# Reshaping a minibinder against methylglyoxal synthase

The target is methylglyoxal synthase from Clostridia.

Target sequence: MKIALLADTRKNELLVNFCIAYSHILAKHDLVSFFSTSRILEINVNLSASALVGNSVAAMGQLASRAMYNELDAIIYLRDTQLGDNEDCNVLFRACDDNNIPYATSLASAEILVLAIDRGDLDWRELI

Starting binder sequence: MSPREKREALVAGLSPAQKEEYMELRNEAIPILVELLAKGASSQEIAKVAEELQRRIMEKFEQ

Modelled complex:
């Protein structure tokens, strides 16, 4: 599976804790994140994720393009609700909805999603 | 090369307009597979249906 692991800045520690708890699942998959997040995951979790190139705007554009062409299977993006909505996130999540890519923006949903991946609920994505 | 990797390579060679058409056809096929999963179909049945659906989609782009 091709999984994006993302967090707004104030949620980085929460993402690290999540990835520690589920590293045994996440390590089986192809992971992608922001450059800074990739470094944090390597150092703190020993979890290898490829880094999106450029600043946050360029990285979000790359994610949206990958979602539009079915080059992502799932997204975990722990959002800081104090930042409110932004258009880059809306574009990404609309592309996910259009292409049946599940995404989670909170810890509770992220736990449900990662466990669903591990039990094979998304394995049909390898076939089509 | 895995079946998924072969499929992705073929799609990468399509024009932007053809990629959009491919994605539309694929997205129309997804509910068929998801419904089989929800009904408890076997992995073998799901794979057979997915292979048939993918073959029909790719026929539209073969020249």
């Amino acid at each position: 599976m091709k999984i994006a692991l993302l967090a707004d800045t104030r949620k980085n520690e929460l993402l690290v804790n999540f990835c520690i708890a589920y590293s045994h699942i996440l390590a089986k998959h192809d992971l992608v994140s922001f450059f800074s997040t990739s470094r944090i995951l390597e150092i703190n979790v020993n979890l290898s994720a490829s880094a999106l190139v450029g600043n946050s705007v360029a990285a979000m554009g790359q994610l949206a393009s990958r979602a539009m062409y079915n080059e992502l299977d799932a997204i975990i993006y722990l959002r800081d609700t104090q930042l409110g909505d932004n258009e880059d996130c809306n574009v990404l999540f609309r592309a996910c909805d259009d292409n049946n890519i599940p995404y989670a923006t909170s810890l509770a949903s992220a736990e449900i999603l990662v466990l669903a991946i591990d039990r094979g609920d998304l394995d049909w994505r390898e076939l089509i | 090369m895995s079946p998924r990797e072969k499929r992705e390579a073929l799609v990468a060679g399509l024009s932007p307009a053809q990629k959009e058409e491919y994605m539309e056809l694929r997205n129309e096929a997804i509910p068929i597979l998801v419904e089989l999963l929800a009904k408890g179909a076997s992995s073998q049945e799901i794979a057979k249906v997915a292979e048939e659906l993918q073959r029909r989609i790719m026929e539209k782009f073969e020249q």

All structures and outcomes here are computed predictions, not laboratory measurements.

## The contacts around target Asn70 and Ile128

Round 1 examines E8Q/R26N/L37F. Predicted binding is diminished, so the starting design remains the incumbent. There, binder Glu8 pairs with target Lys2, binder Leu37 rests against target Trp124, and binder Arg26 hydrogen-bonds to target Asn70 and the Ile128 backbone. The variant cannot be placed reliably, but asparagine is probably too short to span that gap.

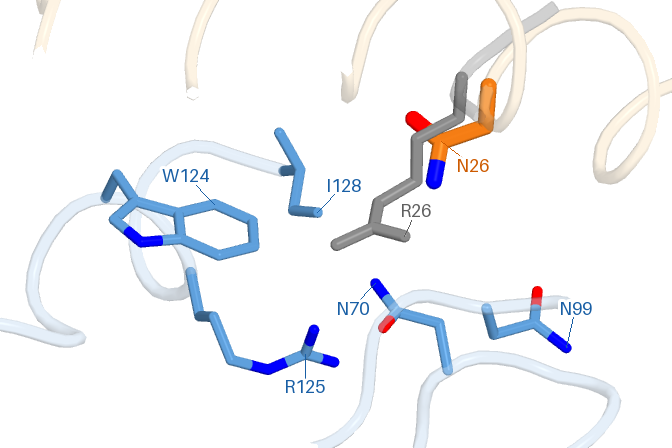
R26N near target Asn70 and Ile128, with the old side chain gray, the new one orange and target residues blue. The close-ups each come from a single predicted structure, whose polar contacts are dashed; only those that persist from model to model count as bonds in the text.

In round 2, the likely effect of R26N/N27R/S43P is that binding gets weaker. The incumbent's Asn27 hydrogen-bonds to target Asn99 and the Asp98 backbone, while its Ser43 has no lasting partner. No dependable pose emerges, though replacing two neighboring hydrogen-bonding residues may dismantle the polar network.

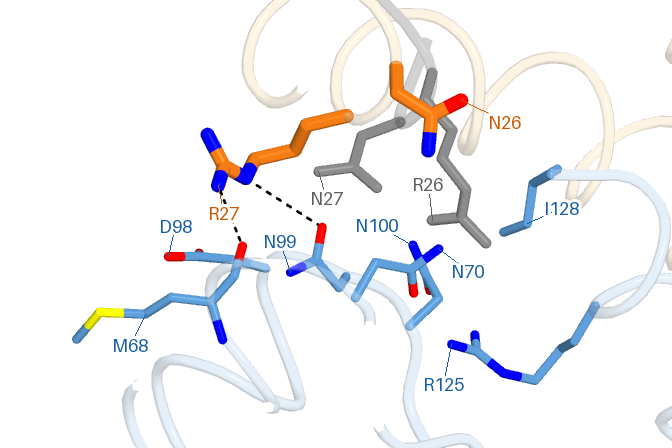
R26N/N27R beside target Asn70, Asp98, Asn99 and Ile128.

Round 3 evaluates R4K/R26M/N27R, which is predicted to hurt binding badly. Besides altering the same polar pair, it replaces binder Arg4, which forms salt bridges with target Asp73 and Glu126. Lysine keeps the charge but may bridge two acids less readily; the new contacts are too uncertain to tell.

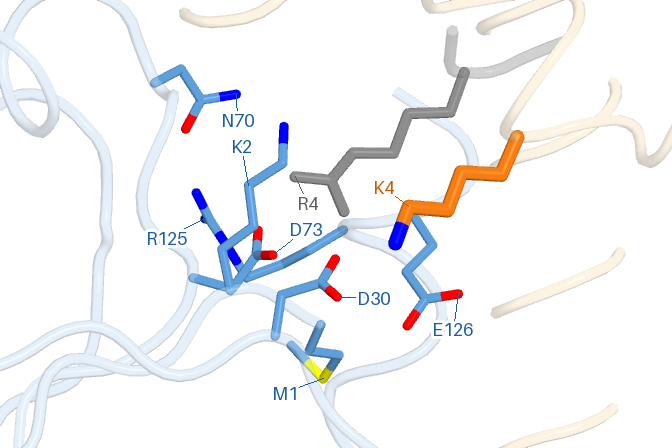
R4K with target Lys2, Asp73 and Glu126.

After R4K/M23R/R26M in round 4, the modelled interface is plausibly less stable. Binder Met23 originally lies against target Tyr69, Asn70 and Asn99. The mutations put a charge there and remove the hydrogen-bonding group at binder position 26, but without a credible pose the cause stays open.

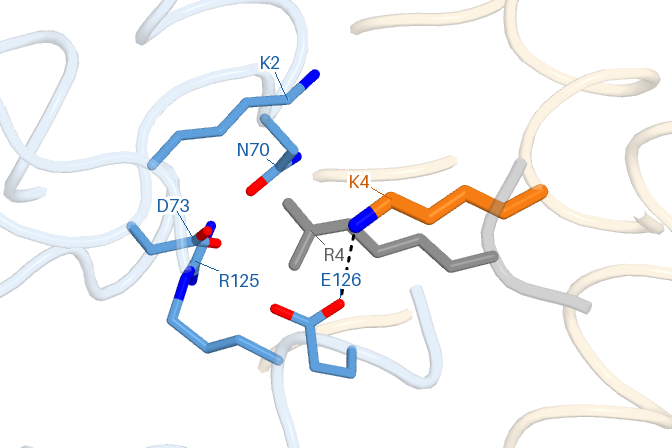
R4K among target Asn70, Asp73 and Glu126.

For round 5, the prediction is that R7P/Y22N/L33F greatly weakens binding. Binder Arg7 hydrogen-bonds to the backbone of target Glu126, Leu127 and Ile128, the last of which also meets binder Leu33 and grazes binder Tyr22. The variant's placement is unresolved, but proline cannot donate those bonds and may disrupt the first helix.

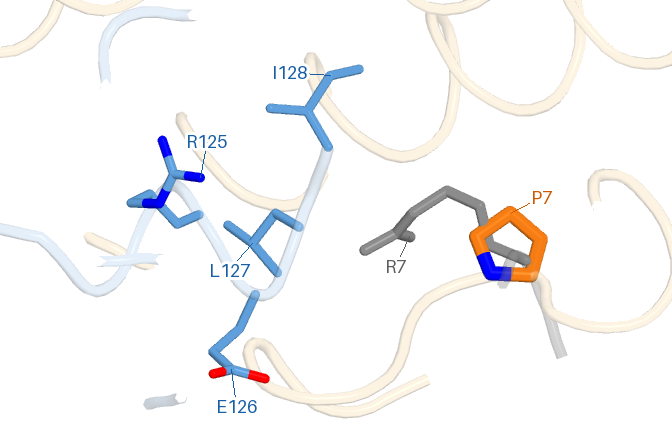
R7P laid onto the earlier design's pose, near target Glu126, Leu127 and Ile128.

## The edge near target Asp123 and the polar contacts

Round 6 examines E24R/S43R/I46A. Predicted binding is enhanced, and this variant becomes the incumbent. Where serine had no steady partner, binder Arg43 forms a salt bridge with target Asp123. Binder position 24 still makes no lasting contact, and position 46 still only brushes target Leu127. The bridge may contribute, although no mutation is isolated and some packing is lost elsewhere.

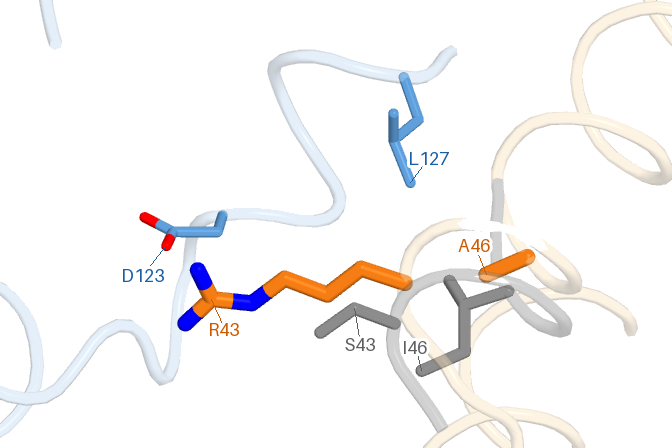
S43R/I46A with target Asp123 and Leu127.

The expected effect of E8Q/N27R/K60R in round 7 is that binding gets much weaker. Binder Lys60 has no steady contact to lose, so suspicion falls on removing the charge facing target Lys2 and forcing a long arginine toward target Asp98 and Asn99. No reliable pose confirms either idea.

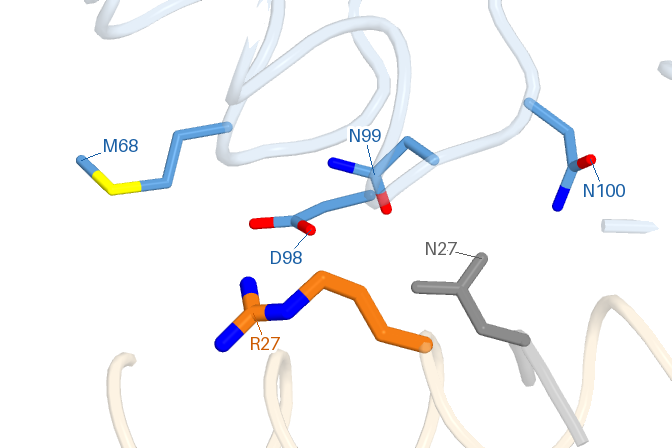
N27R near target Asp98, Asn99 and Asn100.

Round 8 evaluates E8R/R26N/R55K, which hurts computed binding. Binder Arg8 trades the salt bridge to target Lys2 for a hydrogen bond to the target Asn70 backbone, while binder position 55 stays unengaged. Binder Asn26 now scarcely reaches target Asn70 and Ile128, supporting the idea that this position needs arginine's length and hydrogen-bond donors together.

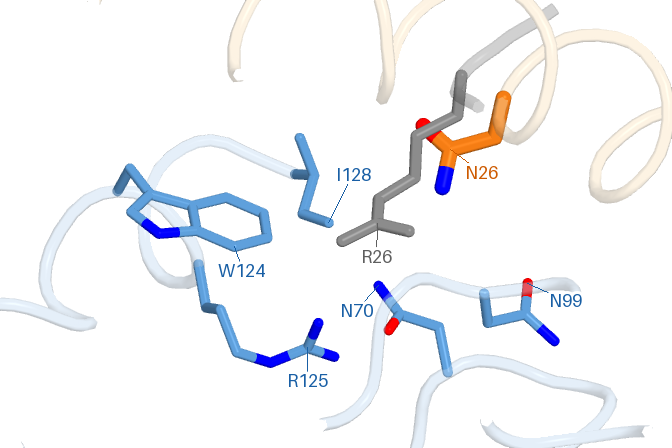
R26N with target Asn70, Arg125 and Ile128.

After R7K/E8K/K19R in round 9, the interface is predicted to be less stable. Binder Lys7 bonds to the backbone of target Arg125 instead of Glu126, Leu127 and Ile128. Binder Lys8 switches to target Glu71, and binder Arg19 keeps the contact with target Tyr69. A looser hold on the end of the target chain may outweigh the new salt bridge.

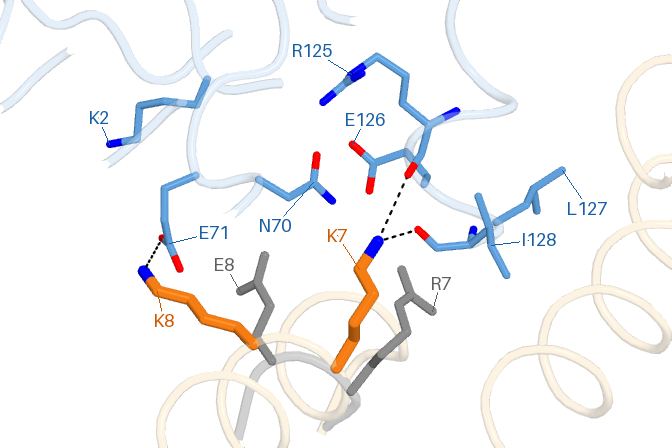
R7K/E8K near target Lys2, Glu71, Arg125 and Ile128.

## The patch of target Trp124, Leu127 and Ile128

In round 10, the expectation is that R26Q/L33F/A50E sharply weakens binding. The incumbent's Leu33 and Ala50 both sit against target Leu127. No trustworthy pose results, but placing glutamate against a hydrophobic side chain is probably costly, as is giving up binder Arg26.

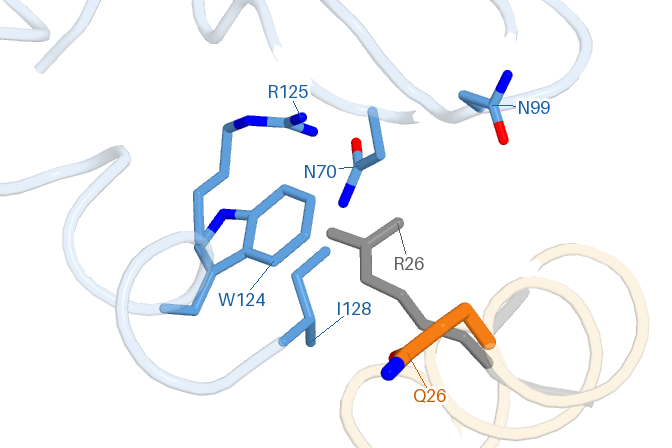
R26Q beside target Asn70, Arg125 and Ile128.

Round 11 examines N27Q/L33F/R43D. Predicted binding is essentially unaffected, and the incumbent stays. Binder Phe33 covers target Leu127 and Ile128 as leucine did, while binder Gln27 touches target Asp98 without the former hydrogen bonds. Binder Asp43 loses the bridge to target Asp123, so that bridge seems dispensable here, perhaps offset by a new bond from binder Arg26 to target Asn99.

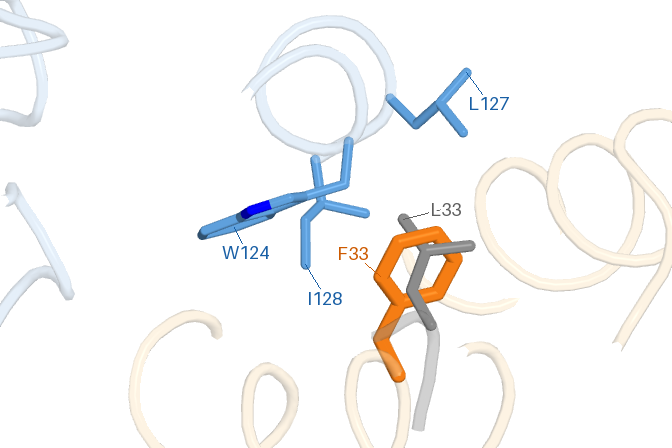
L33F with target Trp124, Leu127 and Ile128.

In round 12, the likely effect of E8M/I30V/A46M is that binding gets neither stronger nor weaker, so none is kept. Binder Val30 preserves the packing against target Asn100 and Trp124, and binder Met46 only skims the patch. Binder Met8 leans on target Glu71, suggesting that the salt bridge to target Lys2 is replaceable.

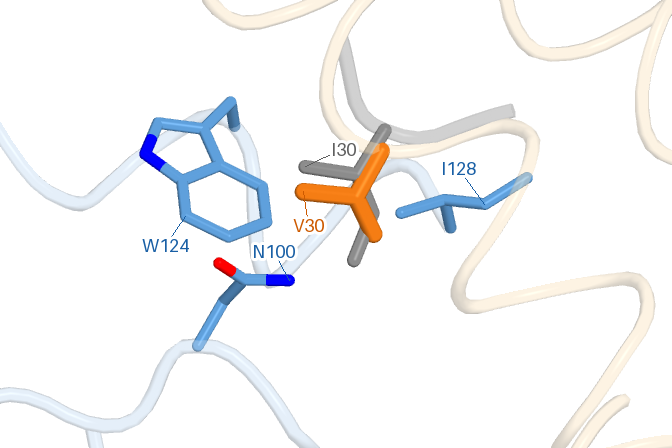
I30V near target Asn100, Trp124 and Ile128.

Round 13 evaluates P31A/L33V/E51L, which greatly helps predicted binding and becomes the incumbent. Binder Leu51 packs against target Leu127, where glutamate had no steady contact. Binder position 33 shifts from target Leu127 and Ile128 to Trp124, and binder Ala29 settles onto target Ile128. Binder Ala31 only grazes target Asn100, but removing proline may relax the second helix. Better hydrophobic fit and helix geometry are both plausible causes, and the credit cannot be divided.

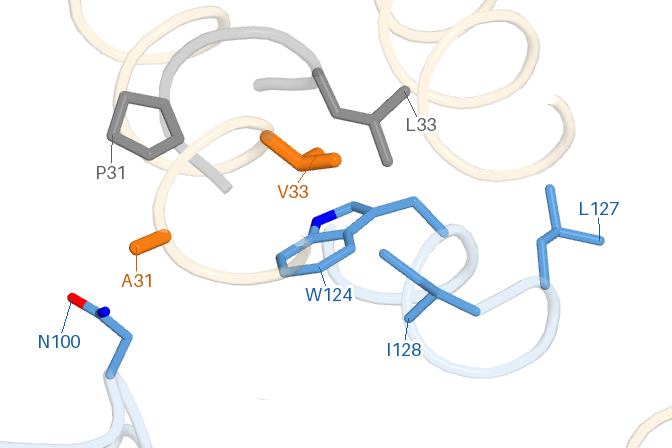
L33V/P31A with target Asn100, Trp124, Leu127 and Ile128.

## The hydrophobic center and its polar rim

After R4K/E20D/L37S in round 14, the modelled interface is plausibly far less stable. Binder Lys4 keeps the bridge to target Glu126 but loses Asp73, and binder Ser37 hardly reaches target Trp124, which leucine covered. Binder position 20 remains marginal beside target Tyr69, making the other two mutations likelier causes.

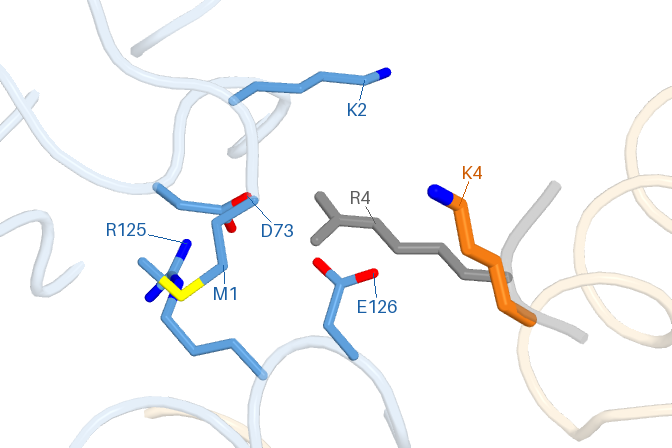
R4K beside target Lys2, Asp73 and Glu126.

For round 15, the prediction is that R26T/V33W/A47Y severely weakens binding. Threonine is probably too short to reproduce binder Arg26's bonds to the backbones of target Asn70 and Ile128. Large rings also replace small side chains near target Trp124 and Leu127, though crowding is conjecture without a settled pose.

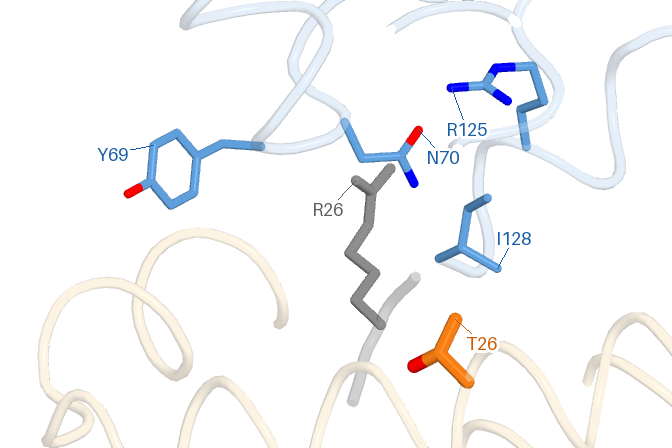
R26T near target Asn70, Arg125 and Ile128.

Round 16 examines N27I/A50I/L51W. Computed binding is greatly diminished. Isoleucine cannot make binder Asn27's hydrogen bonds to target Asn70 and Asn99. Binder Ala50 and Leu51 already meet target Ile128 and Leu127, respectively, so extra bulk may not fit, although the variant's geometry is uncertain.

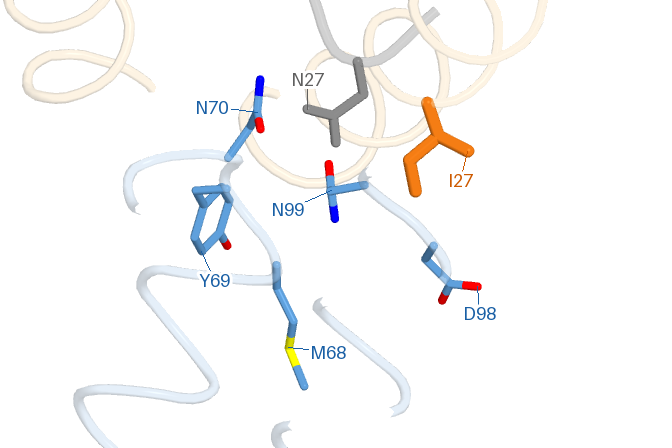
N27I with target Asn70, Asp98 and Asn99.

The expected effect of A29I/I30N/A47G in round 17 is that binding gets much weaker. Binder Ile30 nestles among target Asn70, Trp124 and Ile128, with binder Ala29 alongside. The complex is not confidently placed, but asparagine would make this center polar, isoleucine could crowd it, and glycine may loosen the third helix.

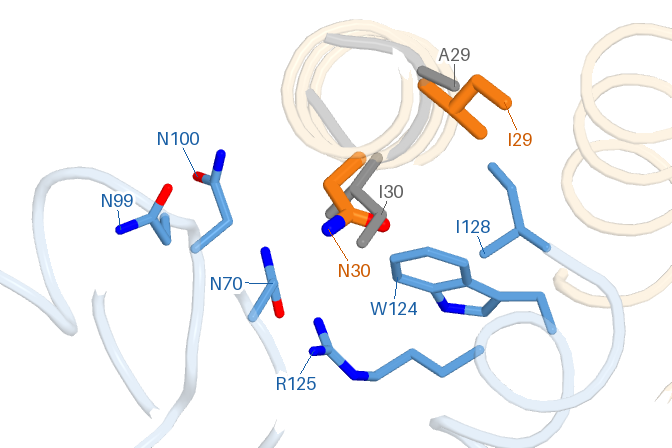
I30N/A29I laid onto the earlier design's pose, near target Asn70, Trp124 and Ile128.

Round 18 evaluates A29V/V33F/R43I, which is predicted to hurt binding severely. The incumbent's Arg43 now pairs with target Asp121 and bonds to the target Arg119 backbone, neither of which isoleucine can do. With no clear pose, crowding at binder positions 29 and 33 is also possible, although an earlier design tolerates Phe33.

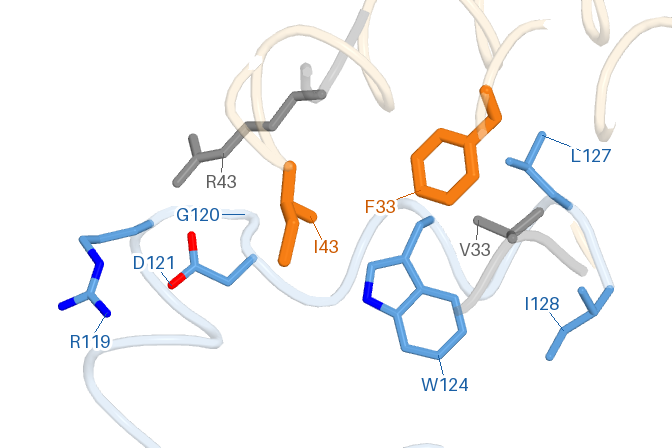
R43I/V33F with target Arg119, Asp121 and Trp124.

After R7K/I30M/R43M in round 19, the interface is predicted to be far less stable. Binder Lys7 retains the backbone bonds this time, and binder Met30 still meets target Trp124 and Ile128 but leaves Asn70. Binder Met43 touches target Asp121 without pairing charges, and the bridges to target Asp73 and Lys2 also vanish. Together, these losses may explain the decline.

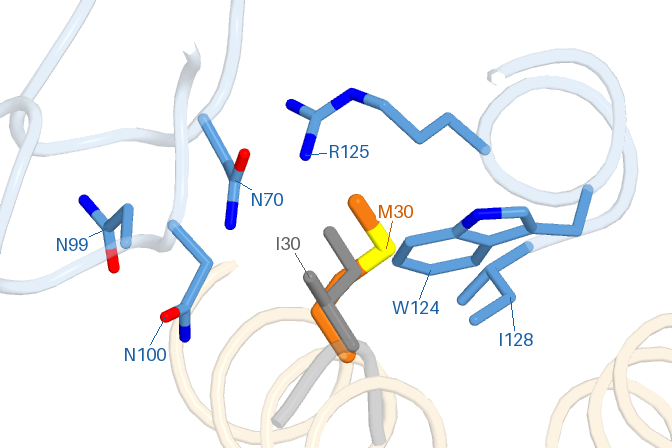
I30M among target Asn70, Trp124, Arg125 and Ile128.

## The whole interface

The best design is the incumbent from round 13, carrying E24R/P31A/L33V/S43R/I46A/E51L. Its interface is confidently modelled, and it is predicted to bind far better than the starting design.

Final sequence: MSPREKREALVAGLSPAQKEEYMRLRNEAIAIVVELLAKGASRQEAAKVALELQRRIMEKFEQ

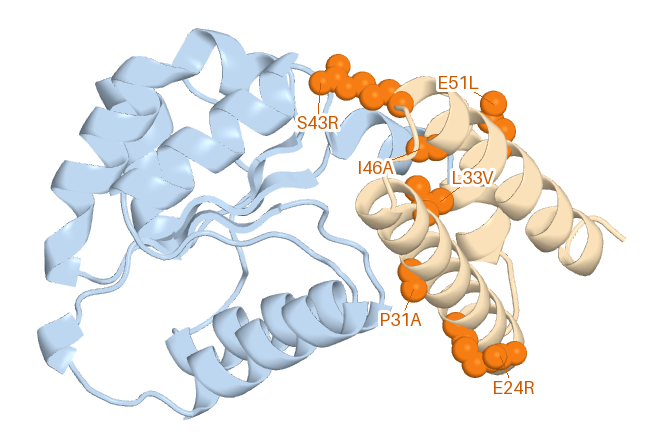
The final complex, with the target pale blue, the binder pale orange and side chains that differ from the start as orange spheres.

The predictions favor a close-fitting hydrophobic surface over target Trp124, Leu127 and Ile128. The binder supplies it with aliphatic Ile30, Val33, Val34, Leu37 and Leu51, plus small Ala29 and Ala50, and carries alanine instead of proline at position 31.

Around that center, they favor arginine at binder positions 7 and 26 to hydrogen-bond to the target backbone, and at positions 4 and 43 to reach target acids. Binder Asn27 adds bonds to target Asn70 and Asn99. Every variant replacing binder Arg4, Arg7 or Arg26 fares worse, though always alongside other mutations, whereas positions 8, 27 and 43 each tolerate a substitution in an intermediate design.

The predictions discourage polar residues at binder positions 30, 37 and 50, extra bulk at 29 and 50, proline at 7, and the assumption that lysine can stand in for arginine.